Client: How does my starting minibinder sit on its target, a clan AA aspartic protease from the TACK group?

Target sequence: MGVRVRVSIRYKENNITTVALVNSGYESEIPEIHLPLALARRLGLPLERLRAERYRVVGSETTTYVLGYVEVKVITEDRESEWVRARAVSVPGEPEVLLGDAIIEELGIDVVKPRSGLWRFIDEEKLRRSEEAEYWVE

Starting design: RELVGSFEFSGNPEELKEFIEQLKEALKEAKTEEEKEFFKEEIKFFESQLPYDDKEFIKNFYKYMASKQ

In silico complex, binder last:
């Protein structure tokens, strides 16, 4: 179970709204977002040149595929965040959009009760409920 | 997390073979069974794309990336 928020993701003239997982434990030095490859394709991110980065995380090594840069904002019924530029990546077998911890901070998301699914914009008292997961499986 | 390597591949078979060799080196350095299985599957996929074809690679890469749902 996790906290999920509705986001708009923009690349050039293309814009897609979907749900992203906030508290996945995804650490990044810069604003970064994981996109399922099906979403990246629909968004028009090019695959002309495949770039892979290998990372070591606590006793393990993994490969991520770098897709480029996108802009992301959080959308709610009564408020939207500012657009934040983020590096877009994809890993095998992950059907959800995942937010790295750096972009979570830039978007102003504060997870208040992760098990209960409650979050807020960091500058508000209003609690908001998690969205339901959306999966990009083709 | 710590970046330990990177590679770019523009769809020619020599670059694909080079990437496969890097994955084999990573497999040799792998320390856990989970890490070894990850690289074995990755190597298996990319080796199956030889002889290289752009259209087949793109189609197969999408399937590969989706296979771990």
């Amino acid at each position: 179970m996790g906290v999920r928020v509705r986001v708009s993701i923009r690349y050039k003239e293309n814009n897609i709204t979907t749900v992203a997982l906030v508290n996945s434990g995804y650490e990044s030095e810069i604003p970064e977002i994981h996109l399922p490859l099906a979403l990246a394709r629909r968004l028009g991110l090019p695959l002309e040149r495949l770039r892979a980065e290998r990372y070591r995380v606590v006793g393990s090594e993994t490969t991520t595929y770098v897709l480029g840069y996108v802009e992301v904002k959080v959308i709610t019924e009564d408020r939207e965040s500012e657009w934040v530029r983020a590096r877009a990546v994809s890993v095998p077998g992950e059907p959800e959009v995942l937010l790295g911890d750096a972009i979570i901070e830039e978007l102003g998301i504060d997870v208040v009760k992760p098990r209960s699914g409650l979050w807020r914009f960091i500058d508000e008292e209003k609690l908001r409920r998690s969205e339901e997961a959306e999966y990009w499986v083709e | 997390r710590e970046l330990v390597g990177s590679f770019e591949f523009s769809g020619n078979p020599e670059e694909l073979k080079e990437f496969i060799e890097q994955l084999k080196e990573a497999l040799k350095e792998a320390k856990t069974e989970e890490e070894k299985e990850f690289f074995k599957e990755e190597i298996k996929f990319f080796e199956s794309q030889l002889p290289y074809d752009d259209k087949e690679f793109i189609k197969n890469f999408y399937k590969y990336m989706a296979s771990k749902q």

Consultant: The binder has one strand and three helices, but the predictions cannot place it reliably on the target. Every structure and binding effect we discuss is computed, not measured. Each variant is compared with the template, the best design so far.

Client: What happens with A26Y and F57N?

Consultant: These sit in the binder's first and third helices, with no established target contacts. The variant ranks worse. Its position stays uncertain, so contacts cannot explain why.

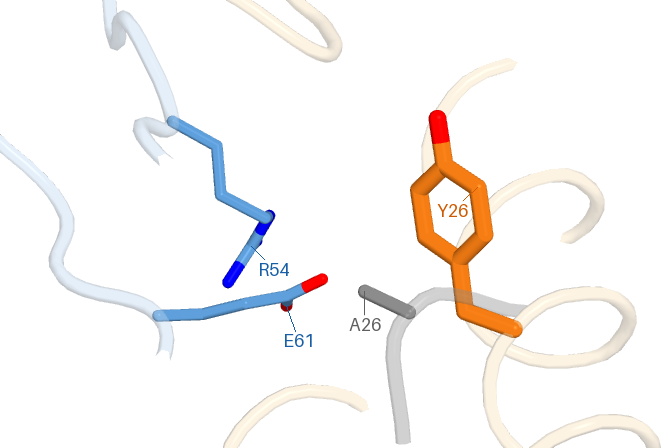
Binder replacement A26Y near target R54 and E61, with the old side chain gray, the new one orange and target residues blue. Only one of the repeated predictions is pictured each time, with dashes for its possible hydrogen bonds; the text follows the consensus of the predictions, so the two can differ.

Client: And F7E with E8P?

Consultant: Both lie in the binder's strand, without known partners. The predicted effect is negative, and placement remains unresolved. Proline lacks a backbone NH and often disrupts strands, but its share is unknown.

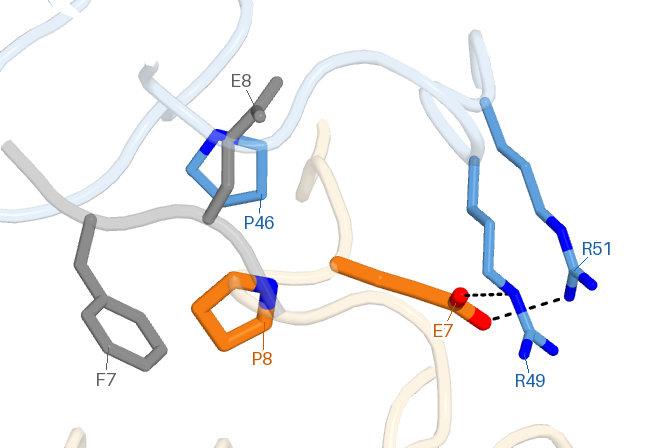
F7E and E8P with target P46, R49 and R51.

Client: What about F7Y with F46G?

Consultant: Neither phenylalanine, in the strand or second helix, has a dependable contact. This pair ranks worse, still without a settled position. Glycine may loosen the helix, though the replacements cannot be separated.

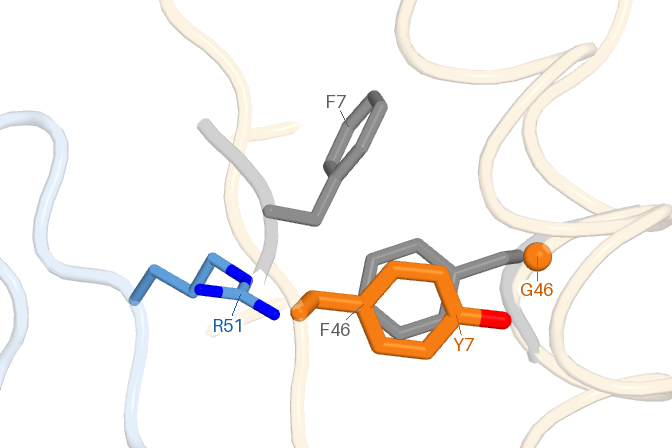
F7Y and F46G with target R51.

Client: Suppose we make F7E alone?

Consultant: Binder F7 still has no assigned partner, and the predicted effect is negative. No clear interface emerges, but F7E is evidently unfavorable without the proline, perhaps because it puts charge where a nonpolar ring belongs.

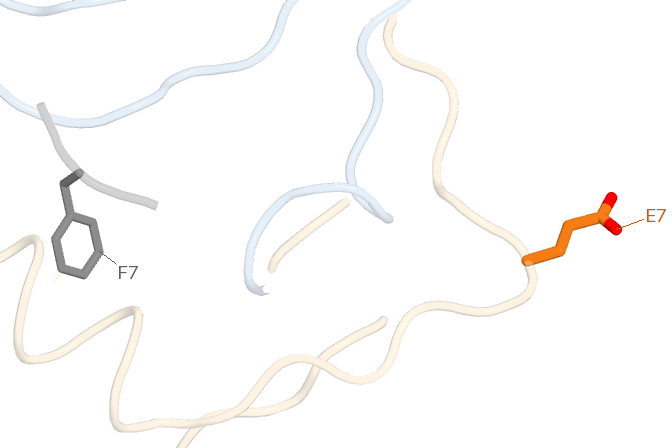
F7E, with no target residue close enough to draw.

Client: How do E42Y and F46W fare?

Consultant: Both positions are in the second helix, with no defined contacts. The variant ranks worse. The added aromatic bulk brings no reliable docking, leaving the cause open.

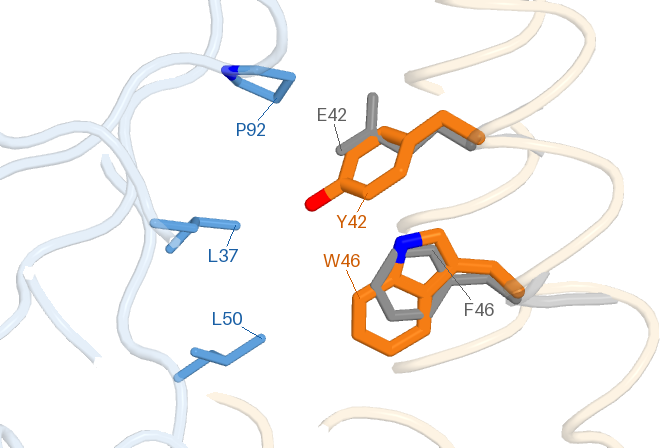
E42Y and F46W with target L37, L50 and P92.

Client: And M65R?

Consultant: Binder M65, in the third helix, has no established partner either. Arginine has a negative predicted effect. With placement still uncertain, I cannot tie that to any target residue.

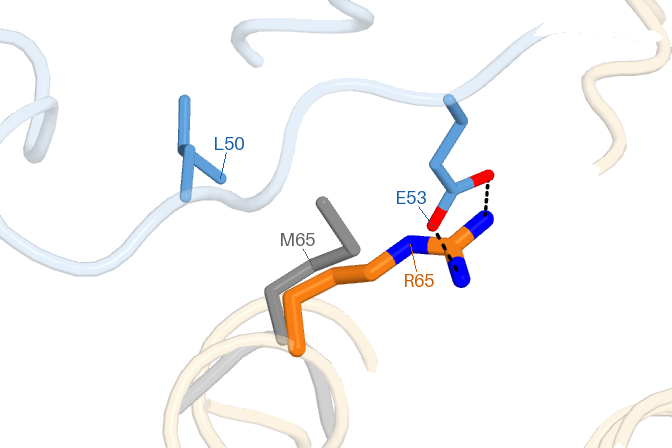
M65R with target L50 and E53.

Client: What about F38R with M65F?

Consultant: These second- and third-helix residues have no known contacts. The ranking is essentially unchanged and the position remains unclear. Both could be neutral, or they could cancel. The starting design stays the template.

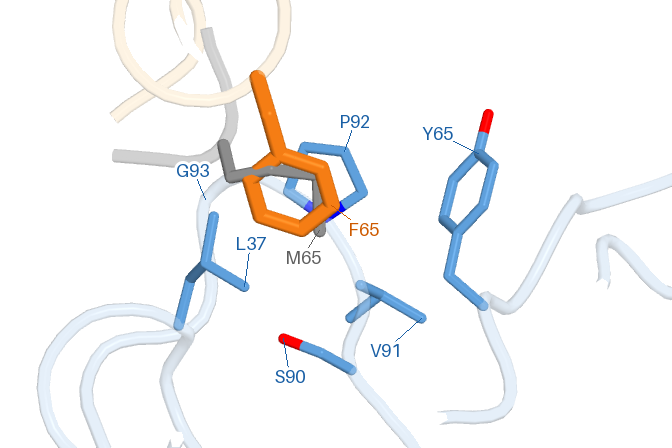
M65F with target L37, Y65, S90, V91, P92 and G93.

Client: What do E35Q and F39M do?

Consultant: Both sit in the second helix, again without defined partners. The variant ranks far better and becomes the template. The binder now has a credible position, with Q35 grazing target G59 and S60, and M39 brushing target R54. Such light contacts hardly explain the gain. Removing a charge and swapping a rigid ring for a flexible chain may let the binder settle, but neither replacement can take the credit alone.

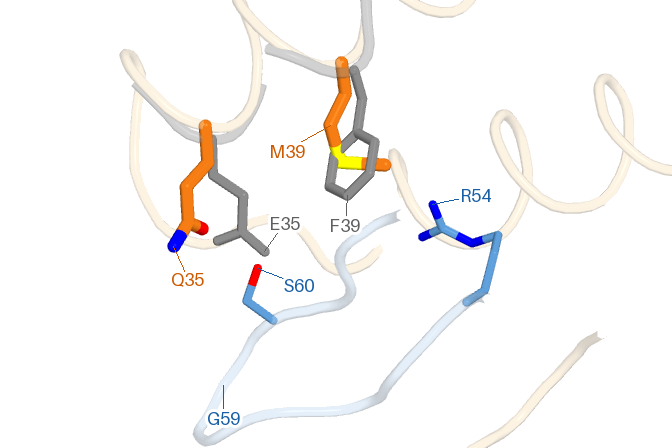
E35Q and F39M with target R54, G59 and S60.

Client: On that template, what about F9L?

Consultant: Binder F9, in the loop after the strand, rests against target L50 and A52 and shares a backbone hydrogen bond with L50. The predicted effect is strongly positive, so F9L is carried forward. Leucine keeps those contacts and adds target Y65. Neighboring binder S10 gains hydrogen bonds to the target backbone at L47 and L50, plus contact with E48. Binder E8 loses its salt bridge to target R49, and binder Q69 leaves target G93. The smaller side chain probably fits this nonpolar patch better, letting the loop sit closer.

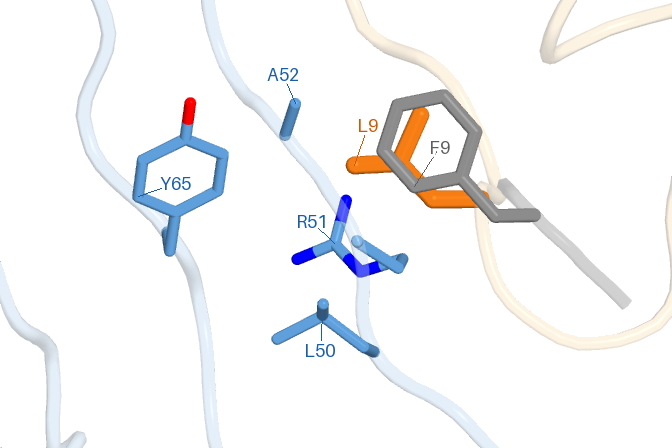
F9L with target L50, R51, A52 and Y65.

Client: And E42G?

Consultant: From the second helix, binder E42 hydrogen-bonds to target T63 and Y65. Glycine ranks far worse, and the binder can no longer be placed reliably. Losing that polar anchor is a likely cause, possibly along with a floppier helix.

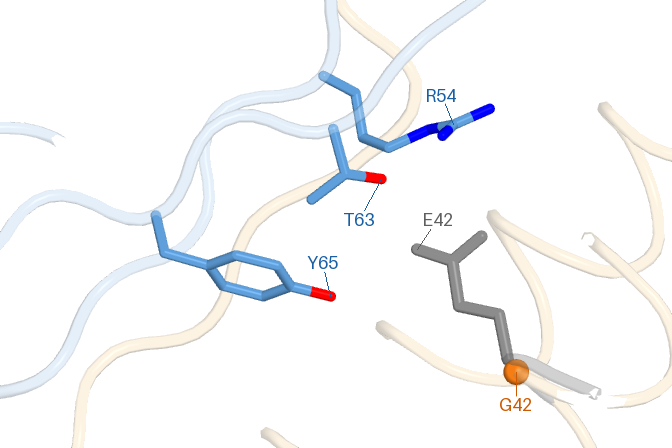
E42G with target R54, T63 and Y65.

Client: What does L9Q do?

Consultant: Binder L9 nestles against target L50, A52 and Y65, with its backbone bonded to L50. The predicted effect is strongly negative. The docking becomes uncertain, presumably because a polar amide is costly to bury there. Together with the phenylalanine result, this suggests that both size and nonpolar character matter.

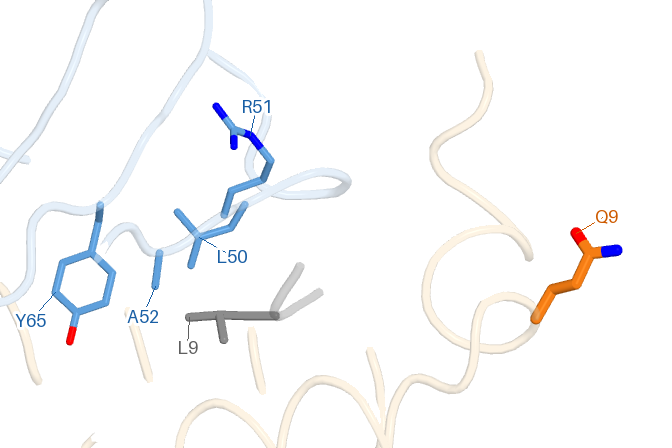
L9Q with target L50, R51, A52 and Y65.

Client: How about Y64I?

Consultant: Binder Y64, in the third helix, only skims target Y65. The variant ranks worse. Isoleucine makes no lasting target contact. Binder Y62 gains contact with target A40, but binder E42 loses its bond to target T63, and binder R1 its salt bridge to target E32. The tyrosine may help hold the interface in position indirectly.

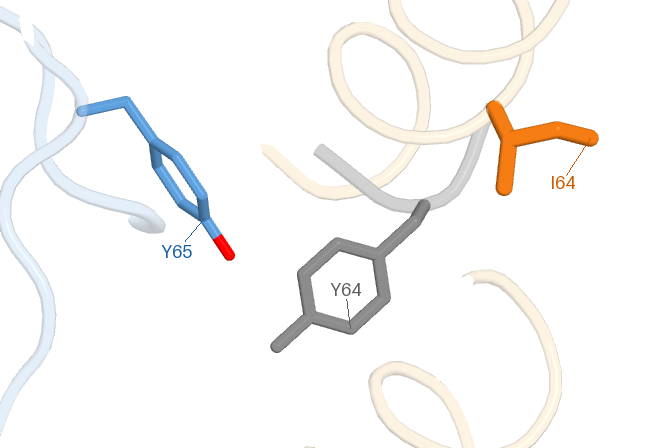
Y64I with target Y65.

Client: And L3Q?

Consultant: Binder L3 lies along target E53 and Y55, strand against strand. The predicted effect is about neutral, so the template stays. Glutamine touches the same pair, suggesting that this spot is exposed enough to accept a polar group.

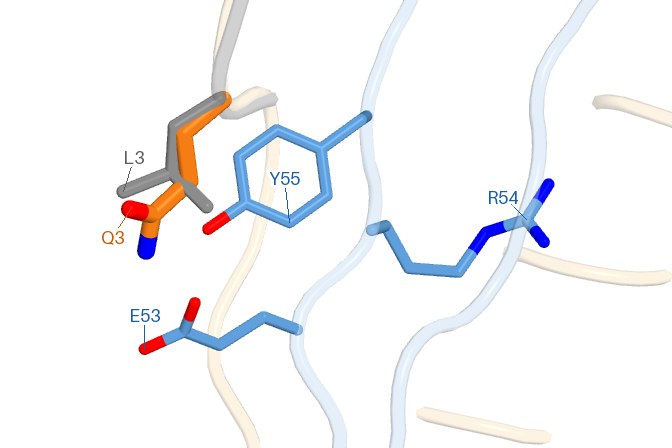
L3Q with target E53, R54 and Y55.

Client: What happens with I58R?

Consultant: Binder I58, in the third helix, leans on target L47 and E48. Arginine ranks worse. It touches both but forms no salt bridge with E48. Binder S10 gains hydrogen bonds to the target backbone while losing its packing against E48, and binder Q69 loses its bond to target E138. A compact nonpolar side chain probably suits L47 better.

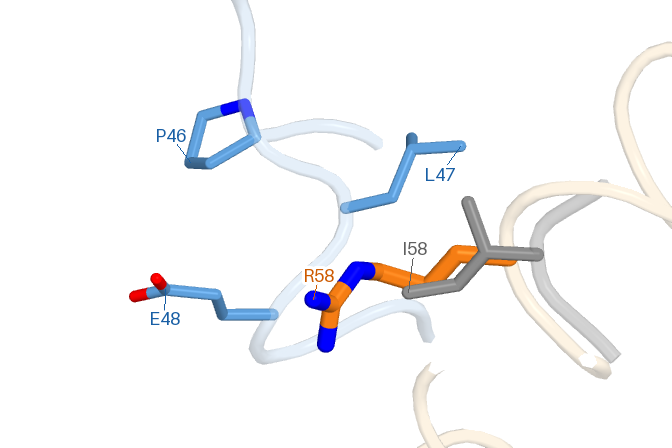
I58R with target P46, L47 and E48.

Client: What about R1W with Y62M?

Consultant: Binder R1 forms a salt bridge with target E32 and touches Y55, although it lies near positively charged R87. Binder Y62, in the third helix, covers target L37, R41 and L47. Together the replacements have a negative predicted effect. Tryptophan meets target E29 and Y55 but gives up the salt bridge. Methionine keeps the tyrosine's partners, while binder F61 loses target L47. Either change could be responsible.

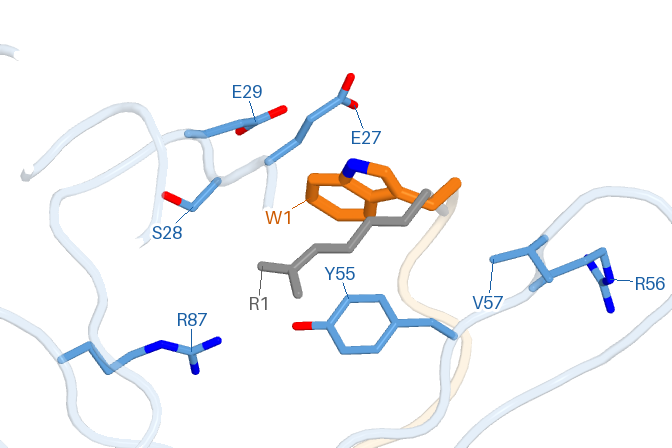
R1W with target E27, S28, E29, Y55, R56, V57 and R87.

Client: And S10A?

Consultant: Binder S10 lies against target E48, R49 and L50. Its side chain hydrogen-bonds to the backbone of target L47, and its backbone to that of L50. Alanine ranks far worse, leaving the binder without a dependable position. Since only a hydroxyl is removed, that group probably pins the two loops together.

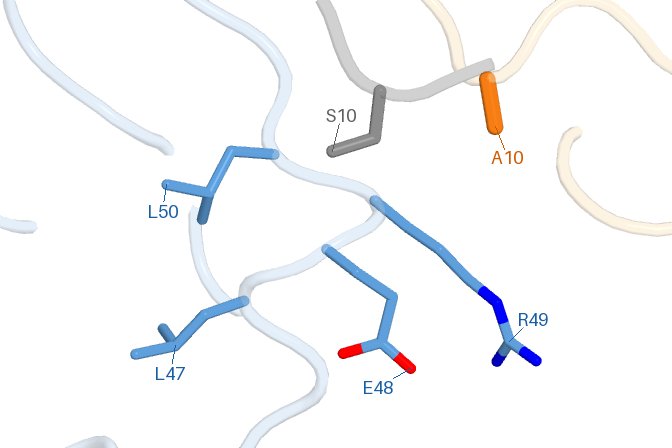
S10A with target L47, E48, R49 and L50.

Client: How do V4I and L23S fare?

Consultant: Binder V4 pairs its backbone with target R54 and touches R54, Y55 and R56. Binder L23, in the first helix, also rests on R54. The predicted effect is negative. Isoleucine keeps valine's contacts and adds target E61. Serine hydrogen-bonds to R54, and binder E42 gains a salt bridge with it, but binder F7 loses contact with it. Nonpolar cover for that arginine may be worth more than new polar bonds, though V4I could also contribute.

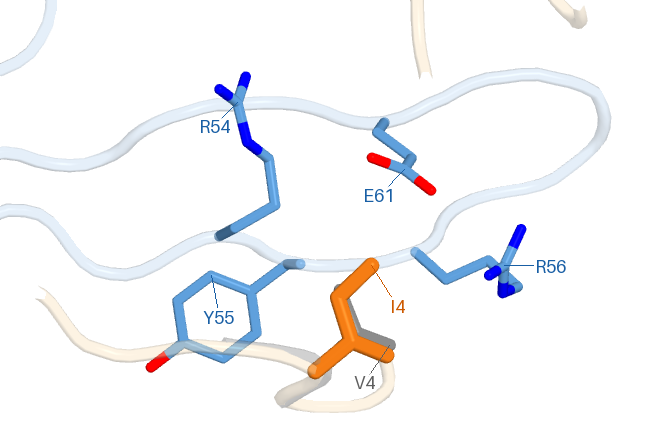
V4I with target R54, Y55, R56 and E61.

Client: What about L9F with F61L?

Consultant: Binder L9 contacts target L50, A52 and Y65, while binder F61, in the third helix, spans target L37, L47, L50 and Y65. This variant ranks far worse. Phenylalanine at 9 loses target Y65, and leucine at 61 loses target L37 and L47. Binder S10 gives up the contacts it gains with F9L. That earlier comparison implicates position 9, but the smaller residue at 61 may add to the loss.

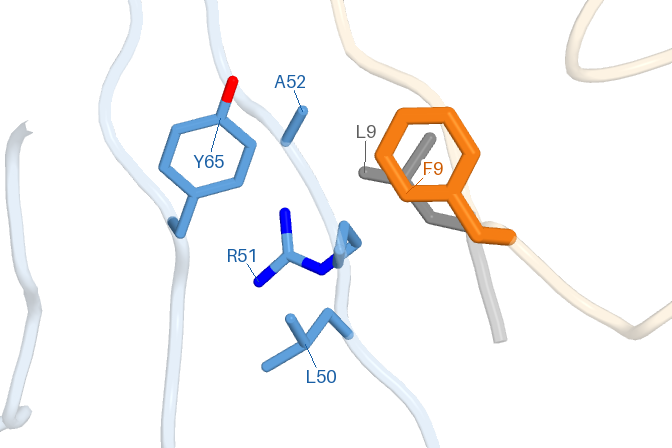
L9F with target L50, R51, A52 and Y65.

Client: And L3I with E8D?

Consultant: In the strand, binder L3 touches target E53 and Y55, and binder E8 lightly brushes target L50 and R51. The pair ranks worse. Isoleucine keeps only Y55, while aspartate gains a salt bridge with R51. Binder S10 adds hydrogen bonds, but binder I58 loses target E48 and binder Q69 its bond to target E138. The new bonds apparently fail to offset the losses, and neither replacement is isolated.

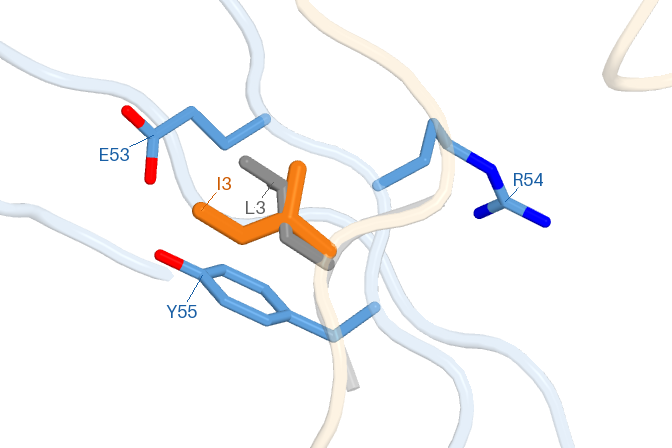
L3I with target E53, R54 and Y55.

Client: Which design comes out best?

Consultant: The template carrying F9L, E35Q and F39M. It ranks far better than the start, and its predicted interface is confident.

Final design: RELVGSFELSGNPEELKEFIEQLKEALKEAKTEEQKEFMKEEIKFFESQLPYDDKEFIKNFYKYMASKQ

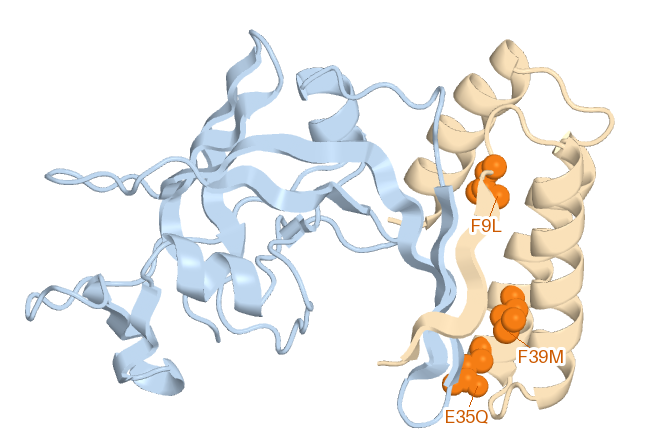
The final complex, with the target pale blue, the binder pale orange and side chains differing from the start as orange spheres.

Client: So what does this target want from a binder?

Consultant: The predictions favor a strand paired with the target's own, with binder E2, V4, G5 and F7 making backbone bonds to target R56, R54 and A52. Just beyond it, they favor leucine at binder position 9, against target L50, A52 and Y65, and serine at 10 to bond with the target's loop. Glutamate at binder 42 supplies hydrogen bonds to target T63 and Y65.

They also favor nonpolar cover, with binder F7, F19 and L23 around target R54, and binder I58, F61, Y62 and M65 across the surface formed by target L37, L47, L50, Y65 and P92. Several of these rest on modelled contacts or paired replacements, so their individual importance is less certain. Binder Q35 and M39 are favored as a pair, and Y64 over isoleucine, despite little direct contact. Position 3 tolerates glutamine.

On these predictions, avoid phenylalanine or glutamine at binder position 9, alanine at 10, glycine at 42 and arginine at 58. Be wary, too, of trading existing packing for extra hydrogen bonds or salt bridges, since several variants gain such bonds and still rank worse.